Engineer: The target is a helix-turn-helix transcriptional regulator from Hyphomonadaceae: MSKKNLPLCPVSRTAFIIGSRWTSEIIRELVDHGPRRFSDFEAALAGIAPNTLSNRLKMLEDHDVISRKIYDTHPPRSEYHLTDKGLKMRPIIDAMRLWGQQSS

The starting nanobody, numbered sequentially, is: QVQLQESGGGLVQPGGSLRLSCAASGDISSIYSFGWYRQAPGHQRELVAVKYDGGLELYTESVKGRFTISRDNARKMVYLQMNSLKPEDTAVYYCNALDVRRYRSGVSFYDYWGQGTQVTVSS

Folding the sequences together gives this model.
């Protein structure tokens, strides 16, 4: 018999992934631009600290929203990709975009 | 490879209607969504409507109840029915198709764009 936690509210499950500062923008970058390197996120997300970015990427990887591929050559570099689970977040990002278009 | 061609734009008076069409050519079997974007002079391109493969539709707030996105997969057509048009709807409208590209390490989206069709709402 598996351990059973109480069911989480679906909004709470989503907020766990996207509720921290920068996390939705990290997902947006992959949604809008495809695979990205760490430096691509730094450029796109002005003001993010490198350790914050690293922690957010690790959290997203741990939840199977993104995956990391080692980009070859000198020196080796990581590339981040959406997973199938992460791909399904596209409508959430689009809804945030639509809301944001209204906030002027 | 997908190619998109919009048609149906034009000049219309406030309160009028237009139906935009987007003809898709090529293999659309992996298309995740079709959408319509618009860009007015001096503004950034904005998402107007999107229809996902599972049937979910999203609309920008200013067009809800007035615009309807639809698709005909057999004819490879995407439409935007625009009713009760207002001067603020004036823009170049772009058809978008969102392809899913799959790799061993993940997935990514690839956007296909049409060249745009002008809609002008003015008395």
């Amino acid at each position: 018999m598996s351990k059973k936690n109480l069911p989480l509210c679906p909004v709470s499950r989503t907020a766990f992934i996207i509720g921290s500062r920068w996390t939705s923008e990290i997902i947006r970058e992959l949604v809008d631009h495809g695979p990205r390197r760490f430096s691509d996120f730094e450029a796109a997300l002005a003001g993010i600290a490198p350790n914050t970015l690293s922690n957010r990427l690790k959290m997203l990887e741990d939840h199977d929203v993104i995956s990391r591929k080692i980009y070859d050559t000198h020196p080796p570099r990581s590339e981040y990709h959406l997973t199938d689970k992460g791909l399904k977040m596209r409508p959430i990002i689009d809804a945030m975009r639509l809301w944001g278009q209204q906030s002027s | 490879q997908v190619q998109l061609q919009e048609s149906g734009g034009g000049l219309v008076q406030p309160g009028g209607s237009l139906r935009l069409s987007c003809a898709a050519s090529g293999d659309i079997s992996s298309i995740y969504s079709f959408g319509w974007y618009r860009q007015a002079p001096g503004h950034q391109r904005e998402l107007v409507a999107v229809k996902y493969d599972g049937g979910l539709e999203l609309y920008t707030e200013s067009v809800k109840g007035r615009f309807t996105i639809s698709r005909d997969n057999a004819r490879k057509m995407v439409y935007l029915q625009m009713n009760s048009l207002k001067p603020e709807d004036t823009a170049v409208y772009y058809c978008n198709a969102l392809d899913v590209r799959r790799y061993r390490s993940g997935v990514s989206f690839y956007d296909y764009w049409g060249q745009g069709t002008q809609v002008t709402v003015s008395s």

Analyst: All structures and binding effects here are predictions and may be mistaken.

Engineer: What does Ser105Val + Val107Gly + Asp111Asn do to the nanobody?

Analyst: It ranks worse, with no reliable pose. In CDR3, Ser105 had a backbone hydrogen bond to the target's Ser67, while Val107 paired backbones with target Leu82 and touched Leu87. Asp111 had no steady contact. Glycine may loosen that pairing, but no mutation is isolated.

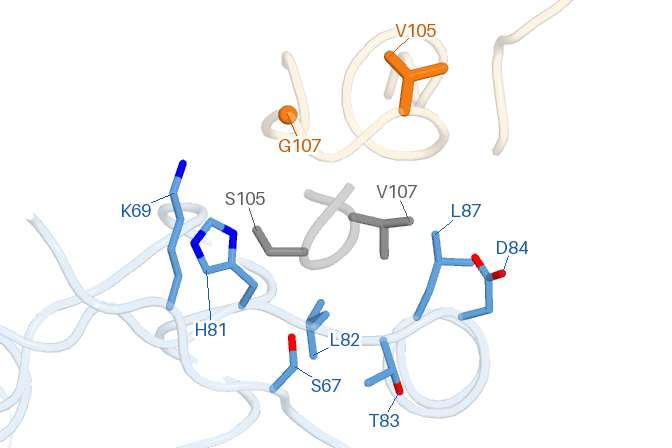
Val107Gly and Ser105Val overlaid on the earlier pose near Ser67, Leu82 and Leu87, with old side chains gray, new ones orange and target residues blue. Each close-up shows one of several predicted models, with close polar atoms joined by dashes; the text follows the consensus of the predictions, so the two can differ.

Engineer: And Leu56Val + Tyr103Arg?

Analyst: The modelled interaction gets weaker, and the placement is uncertain. Leu56 in CDR2 rested against the target's Pro91, which a shorter valine may not reach. Tyr103 had no stable contact, though its replacement could matter too.

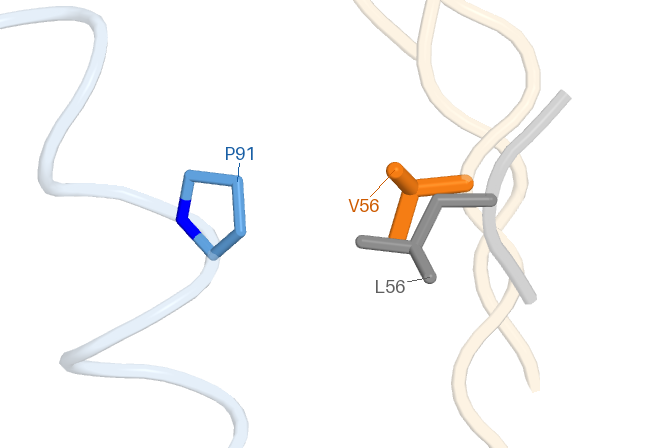
Leu56Val beside target Pro91.

Engineer: What about Tyr52Phe alone?

Analyst: It ranks far worse, without a dependable pose. This CDR2 tyrosine lay against the target's Pro91 and hydrogen-bonded to its Asp94. Phenylalanine lacks only the hydroxyl, so that bond is probably important.

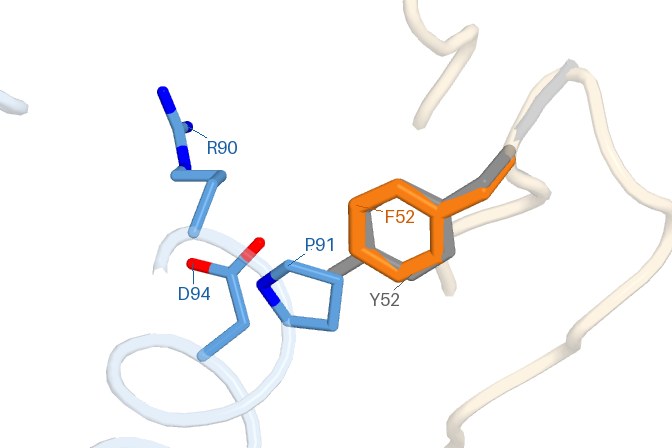
Tyr52Phe with target Arg90, Pro91 and Asp94.

Engineer: How does Leu58His + Leu98Asn fare?

Analyst: It is predicted to bind far worse, and no clear pose emerges. The binder's Leu58 covered target Asp94, Ala95 and Leu98, while its own Leu98 touched target Arg90. Polar replacements may spoil this packing, though their effects can't be separated.

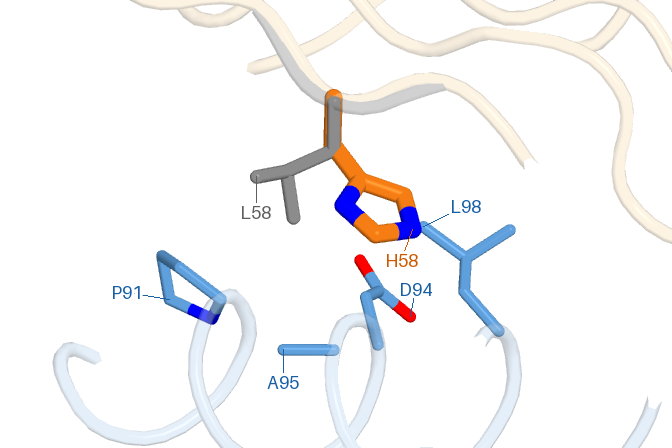
Leu58His overlaid on the earlier pose near target Asp94, Ala95 and Leu98.

Engineer: And Ser30Gly + Asp53Glu + Arg101Ser?

Analyst: That ranks worse, with an unresolved pose. None of these residues, one from each CDR, touched the target steadily, so contacts don't explain it.

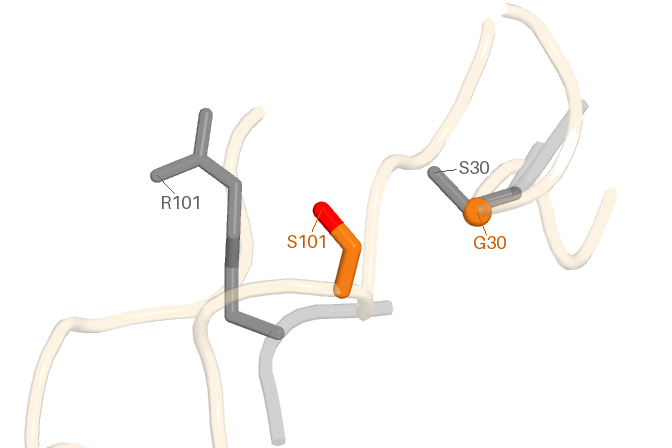
Ser30Gly and Arg101Ser, with no target residue close enough to draw.

Engineer: What happens with Gly106Tyr + Val107Gly?

Analyst: The modelled interaction weakens, and the pose shifts. Tyr106 only grazes the target's Tyr71 and Glu79, Gly107 loses the backbone pairing with target Leu82, and the binder's Arg102 loses its salt bridge to Asp84. New contacts elsewhere apparently don't compensate.

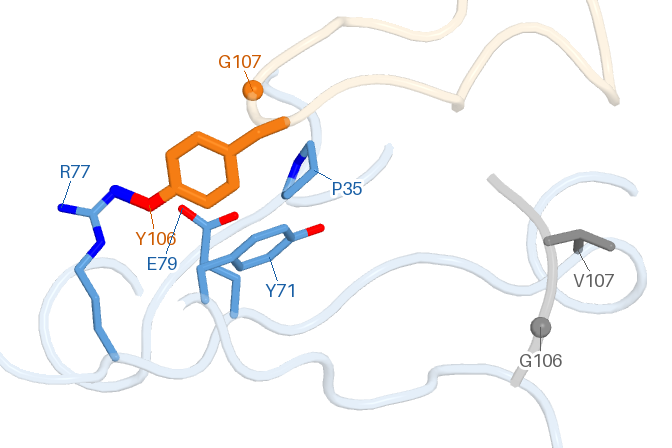
Val107Gly and Gly106Tyr near target Tyr71 and Glu79, with the old binder overlaid on the new pose.

Engineer: And Tyr32Gln + Leu98Val + Ser108Val?

Analyst: It ranks worse. Tyr32 in CDR1 lay against the target's Leu87 and Arg90, which glutamine merely brushes. Val98 keeps the Arg90 contact, Val108 meets target Pro35, and binder Asp111 gains a salt bridge to Arg90. Losing the aromatic ring may outweigh those gains.

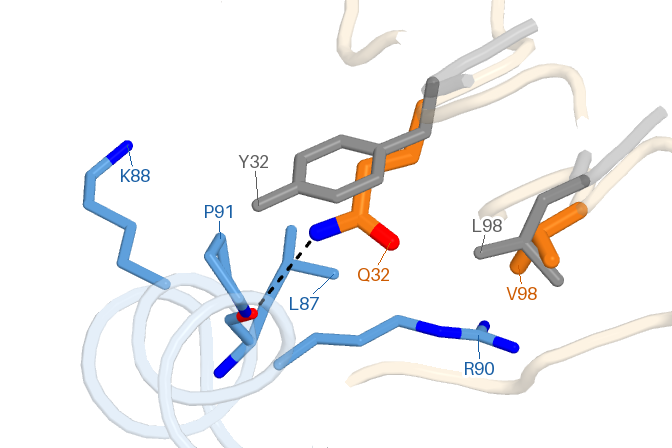
Tyr32Gln and Leu98Val near target Leu87 and Arg90.

Engineer: What of Tyr103His + Ser105Asp?

Analyst: The ranking is essentially unchanged, so the starting design remains the incumbent. Position 103 still makes no steady contact. Asp105 retains the backbone bond to the target's Ser67 and the contact with Lys69, and adds His81 without evident benefit.

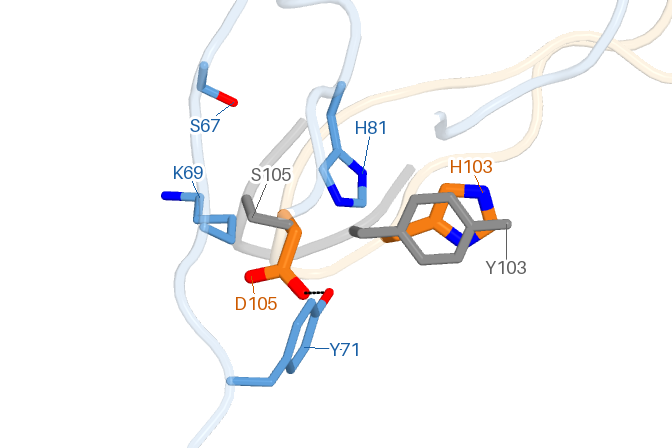
Ser105Asp and Tyr103His near target Ser67, Lys69 and His81.

Engineer: How about Leu98Thr + Ser108Arg?

Analyst: It ranks better and becomes the incumbent. Ser108 only skimmed the target's Gly34 and Pro35, whereas the longer arginine lies along them and hydrogen-bonds to the His33 backbone. Thr98 has less contact with target Arg90, while binder Tyr32 gains a bond to the Leu87 backbone. Arginine's reach plausibly helps, but either mutation could contribute.

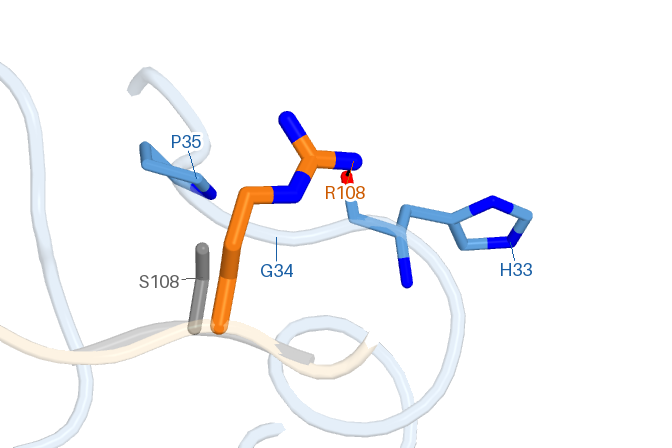
Ser108Arg beside target His33, Gly34 and Pro35.

Engineer: And Val107Ala on that design?

Analyst: It is predicted to bind better and is carried forward. Alanine keeps the backbone pairing with the target's Leu82 and the contact with Leu87, but gives up packing against Leu82. Binder Tyr32 also stops leaning on Leu87, and Arg108 loses its His33 bond. These losses don't explain the gain; perhaps a smaller side chain seats the loop more comfortably.

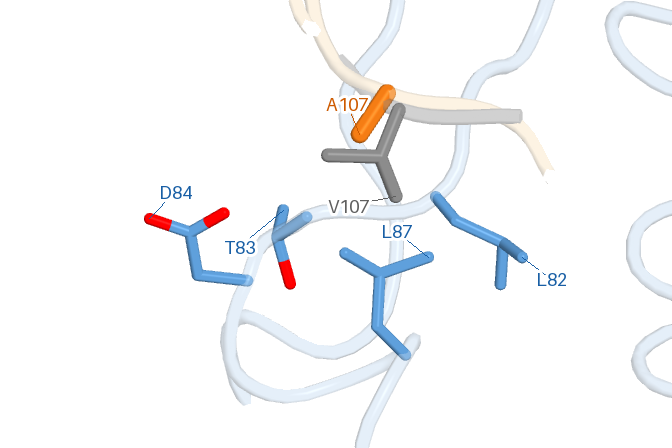
Val107Ala near target Leu82 and Leu87.

Engineer: What does Ser105Tyr + Tyr110Glu + Asp111Trp do?

Analyst: The modelled interaction gets stronger, making this the incumbent. Asp111 hardly reached the target's Arg90, but tryptophan spreads across Val31, Asp32 and Arg90 and hydrogen-bonds to the Val31 backbone. Binder Ser33 and Tyr52 also gain contacts with Arg90. Tyr105 keeps serine's partners and position 110 stays unengaged, so tryptophan looks the likeliest contributor.

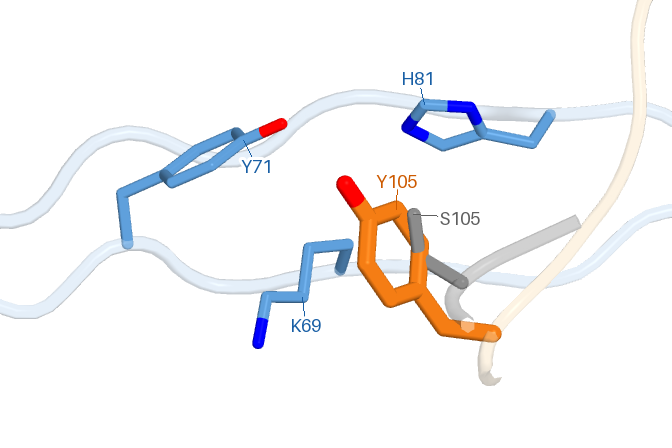
Ser105Tyr near target Lys69, Tyr71 and His81.

Engineer: And Trp111Asn by itself?

Analyst: It ranks worse. Asparagine loses the target's Val31 and Asp32 and scarcely reaches Arg90. Binder Ser33, Tyr52 and Thr98 lose their Arg90 contacts too, suggesting that the large ring both covers this patch and positions the arginine.

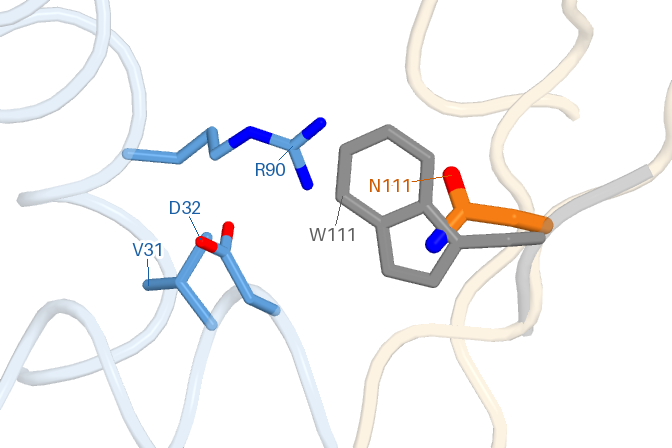
Trp111Asn with target Val31, Asp32 and Arg90.

Engineer: What about Ser33Gly?

Analyst: Predicted binding stays about level, and the incumbent keeps serine. Glycine removes this CDR1 residue's hydrogen bond to the target's Arg90, so that bond seems dispensable.

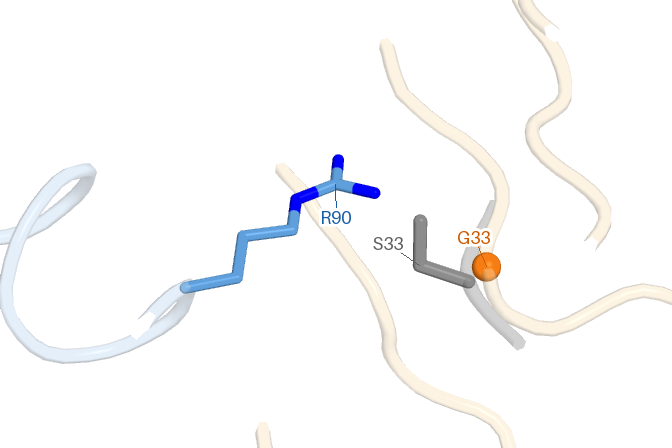
Ser33Gly beside target Arg90.

Engineer: How does Tyr32Phe + Ala107Phe + Arg108Thr compare?

Analyst: It is predicted to bind worse. Phe32 cannot hydrogen-bond to the target's Leu87 backbone, and Thr108 largely withdraws from Gly34 and Pro35. Phe107 keeps the Leu82 pairing and adds target Thr83 and Asp84, but binder Arg102 loses its Asp84 salt bridge, possibly through crowding, and Tyr103 loses a bond to His81. Any of these could cost.

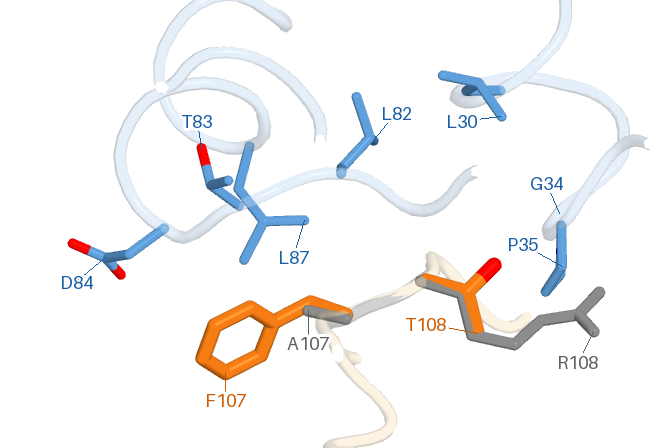
Ala107Phe and Arg108Thr near target Gly34, Pro35, Leu82 and Asp84.

Engineer: And Tyr52Arg + Tyr105Val + Trp111Asp?

Analyst: It ranks far worse, and no trustworthy pose forms. Gone are the rings that met the target's Arg90 and Pro91, its Lys69 and His81, and its Val31. Single mutations already argue for Tyr52 and Trp111, and Arg52 might also repel Arg90.

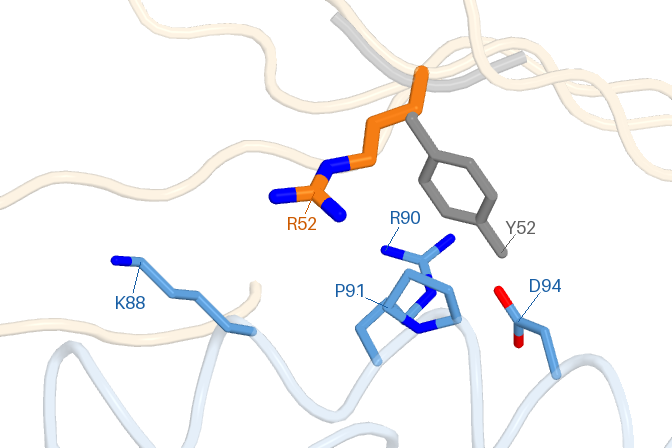
Tyr52Arg overlaid on the earlier pose near target Arg90, Pro91 and Asp94.

Engineer: What comes of Ser33Tyr + Tyr52Phe + Phe109Leu?

Analyst: The modelled interaction gets much weaker. Tyr33 touches the target's Arg90 without serine's hydrogen bond, and Leu109 keeps target Val31, Leu87 and Arg90 but loses Leu82. Phe52 still touches Asp94 but cannot hydrogen-bond to it. That mutation was very costly alone, making it the leading suspect.

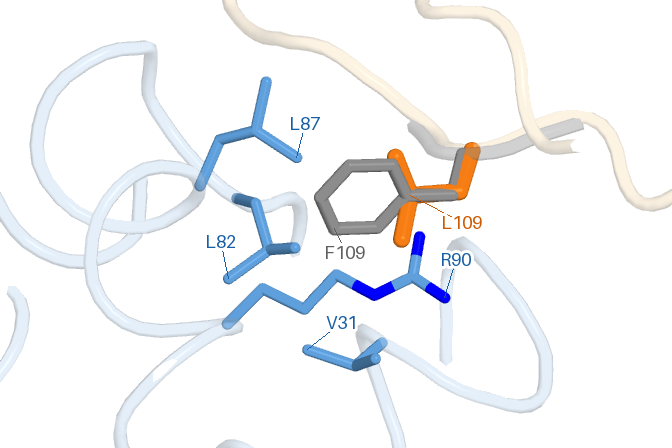
Phe109Leu among target Val31, Leu82, Leu87 and Arg90.

Engineer: And Tyr32Lys + Ser33Lys + Phe109Lys?

Analyst: It ranks far worse, with no settled pose. All three original residues contacted the target's Arg90, and Phe109 also nestled among its Val31, Leu82 and Leu87. The lysines probably bring charge repulsion and suit that hydrophobic patch poorly.

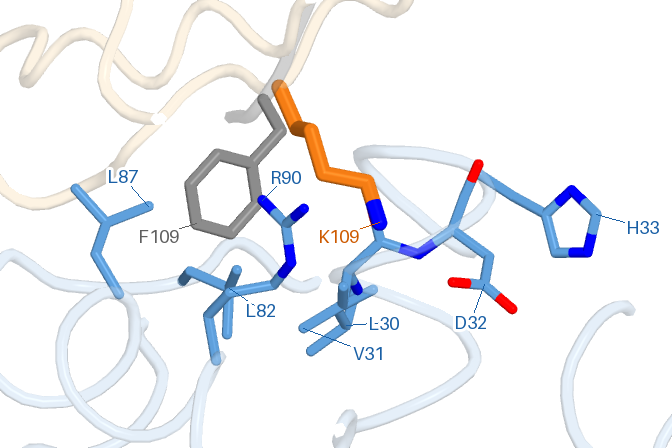
Phe109Lys overlaid on the earlier pose near target Val31, Leu82, Leu87 and Arg90.

Engineer: Which design is best overall?

Analyst: The one carrying Leu98Thr + Ser105Tyr + Val107Ala + Ser108Arg + Tyr110Glu + Asp111Trp. It ranks far better than the start, with a confidently predicted interface.

Its sequence is: QVQLQESGGGLVQPGGSLRLSCAASGDISSIYSFGWYRQAPGHQRELVAVKYDGGLELYTESVKGRFTISRDNARKMVYLQMNSLKPEDTAVYYCNATDVRRYRYGARFEWYWGQGTQVTVSS

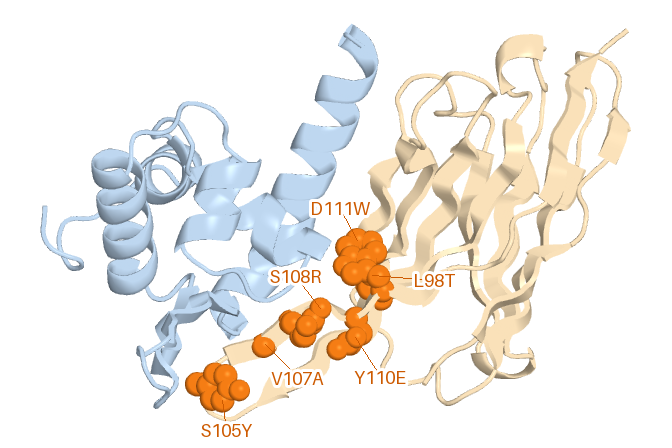
The final complex, with the target pale blue, the binder pale orange and side chains that differ from the start as orange spheres.

Engineer: What does this target want from a binder?

Analyst: The predictions favor aromatics around the target's Arg90: Tyr52 with its hydroxyl on Asp94, Trp111 over Val31 and Asp32, Phe109 against Val31, Leu82 and Leu87, and Tyr32 bonded to the Leu87 backbone. Single mutations support the first two; the others rest on combined changes.

They also favor a small alanine at binder position 107, pairing backbones with target Leu82. The best model keeps Arg102 opposite target Asp84, Arg108 along Gly34 and Pro35, and Leu56 and Leu58 against the helix bearing Pro91 and Ala95. Framework Leu47 and Thr60 reach target Gln101, though neither is varied.

The predictions argue against removing Tyr52's hydroxyl or swapping Trp111 for a small polar residue. Less certainly, they disfavor glycine or a bulky ring at 107, polar replacement of Leu58, and lysines clustered around the target's Arg90.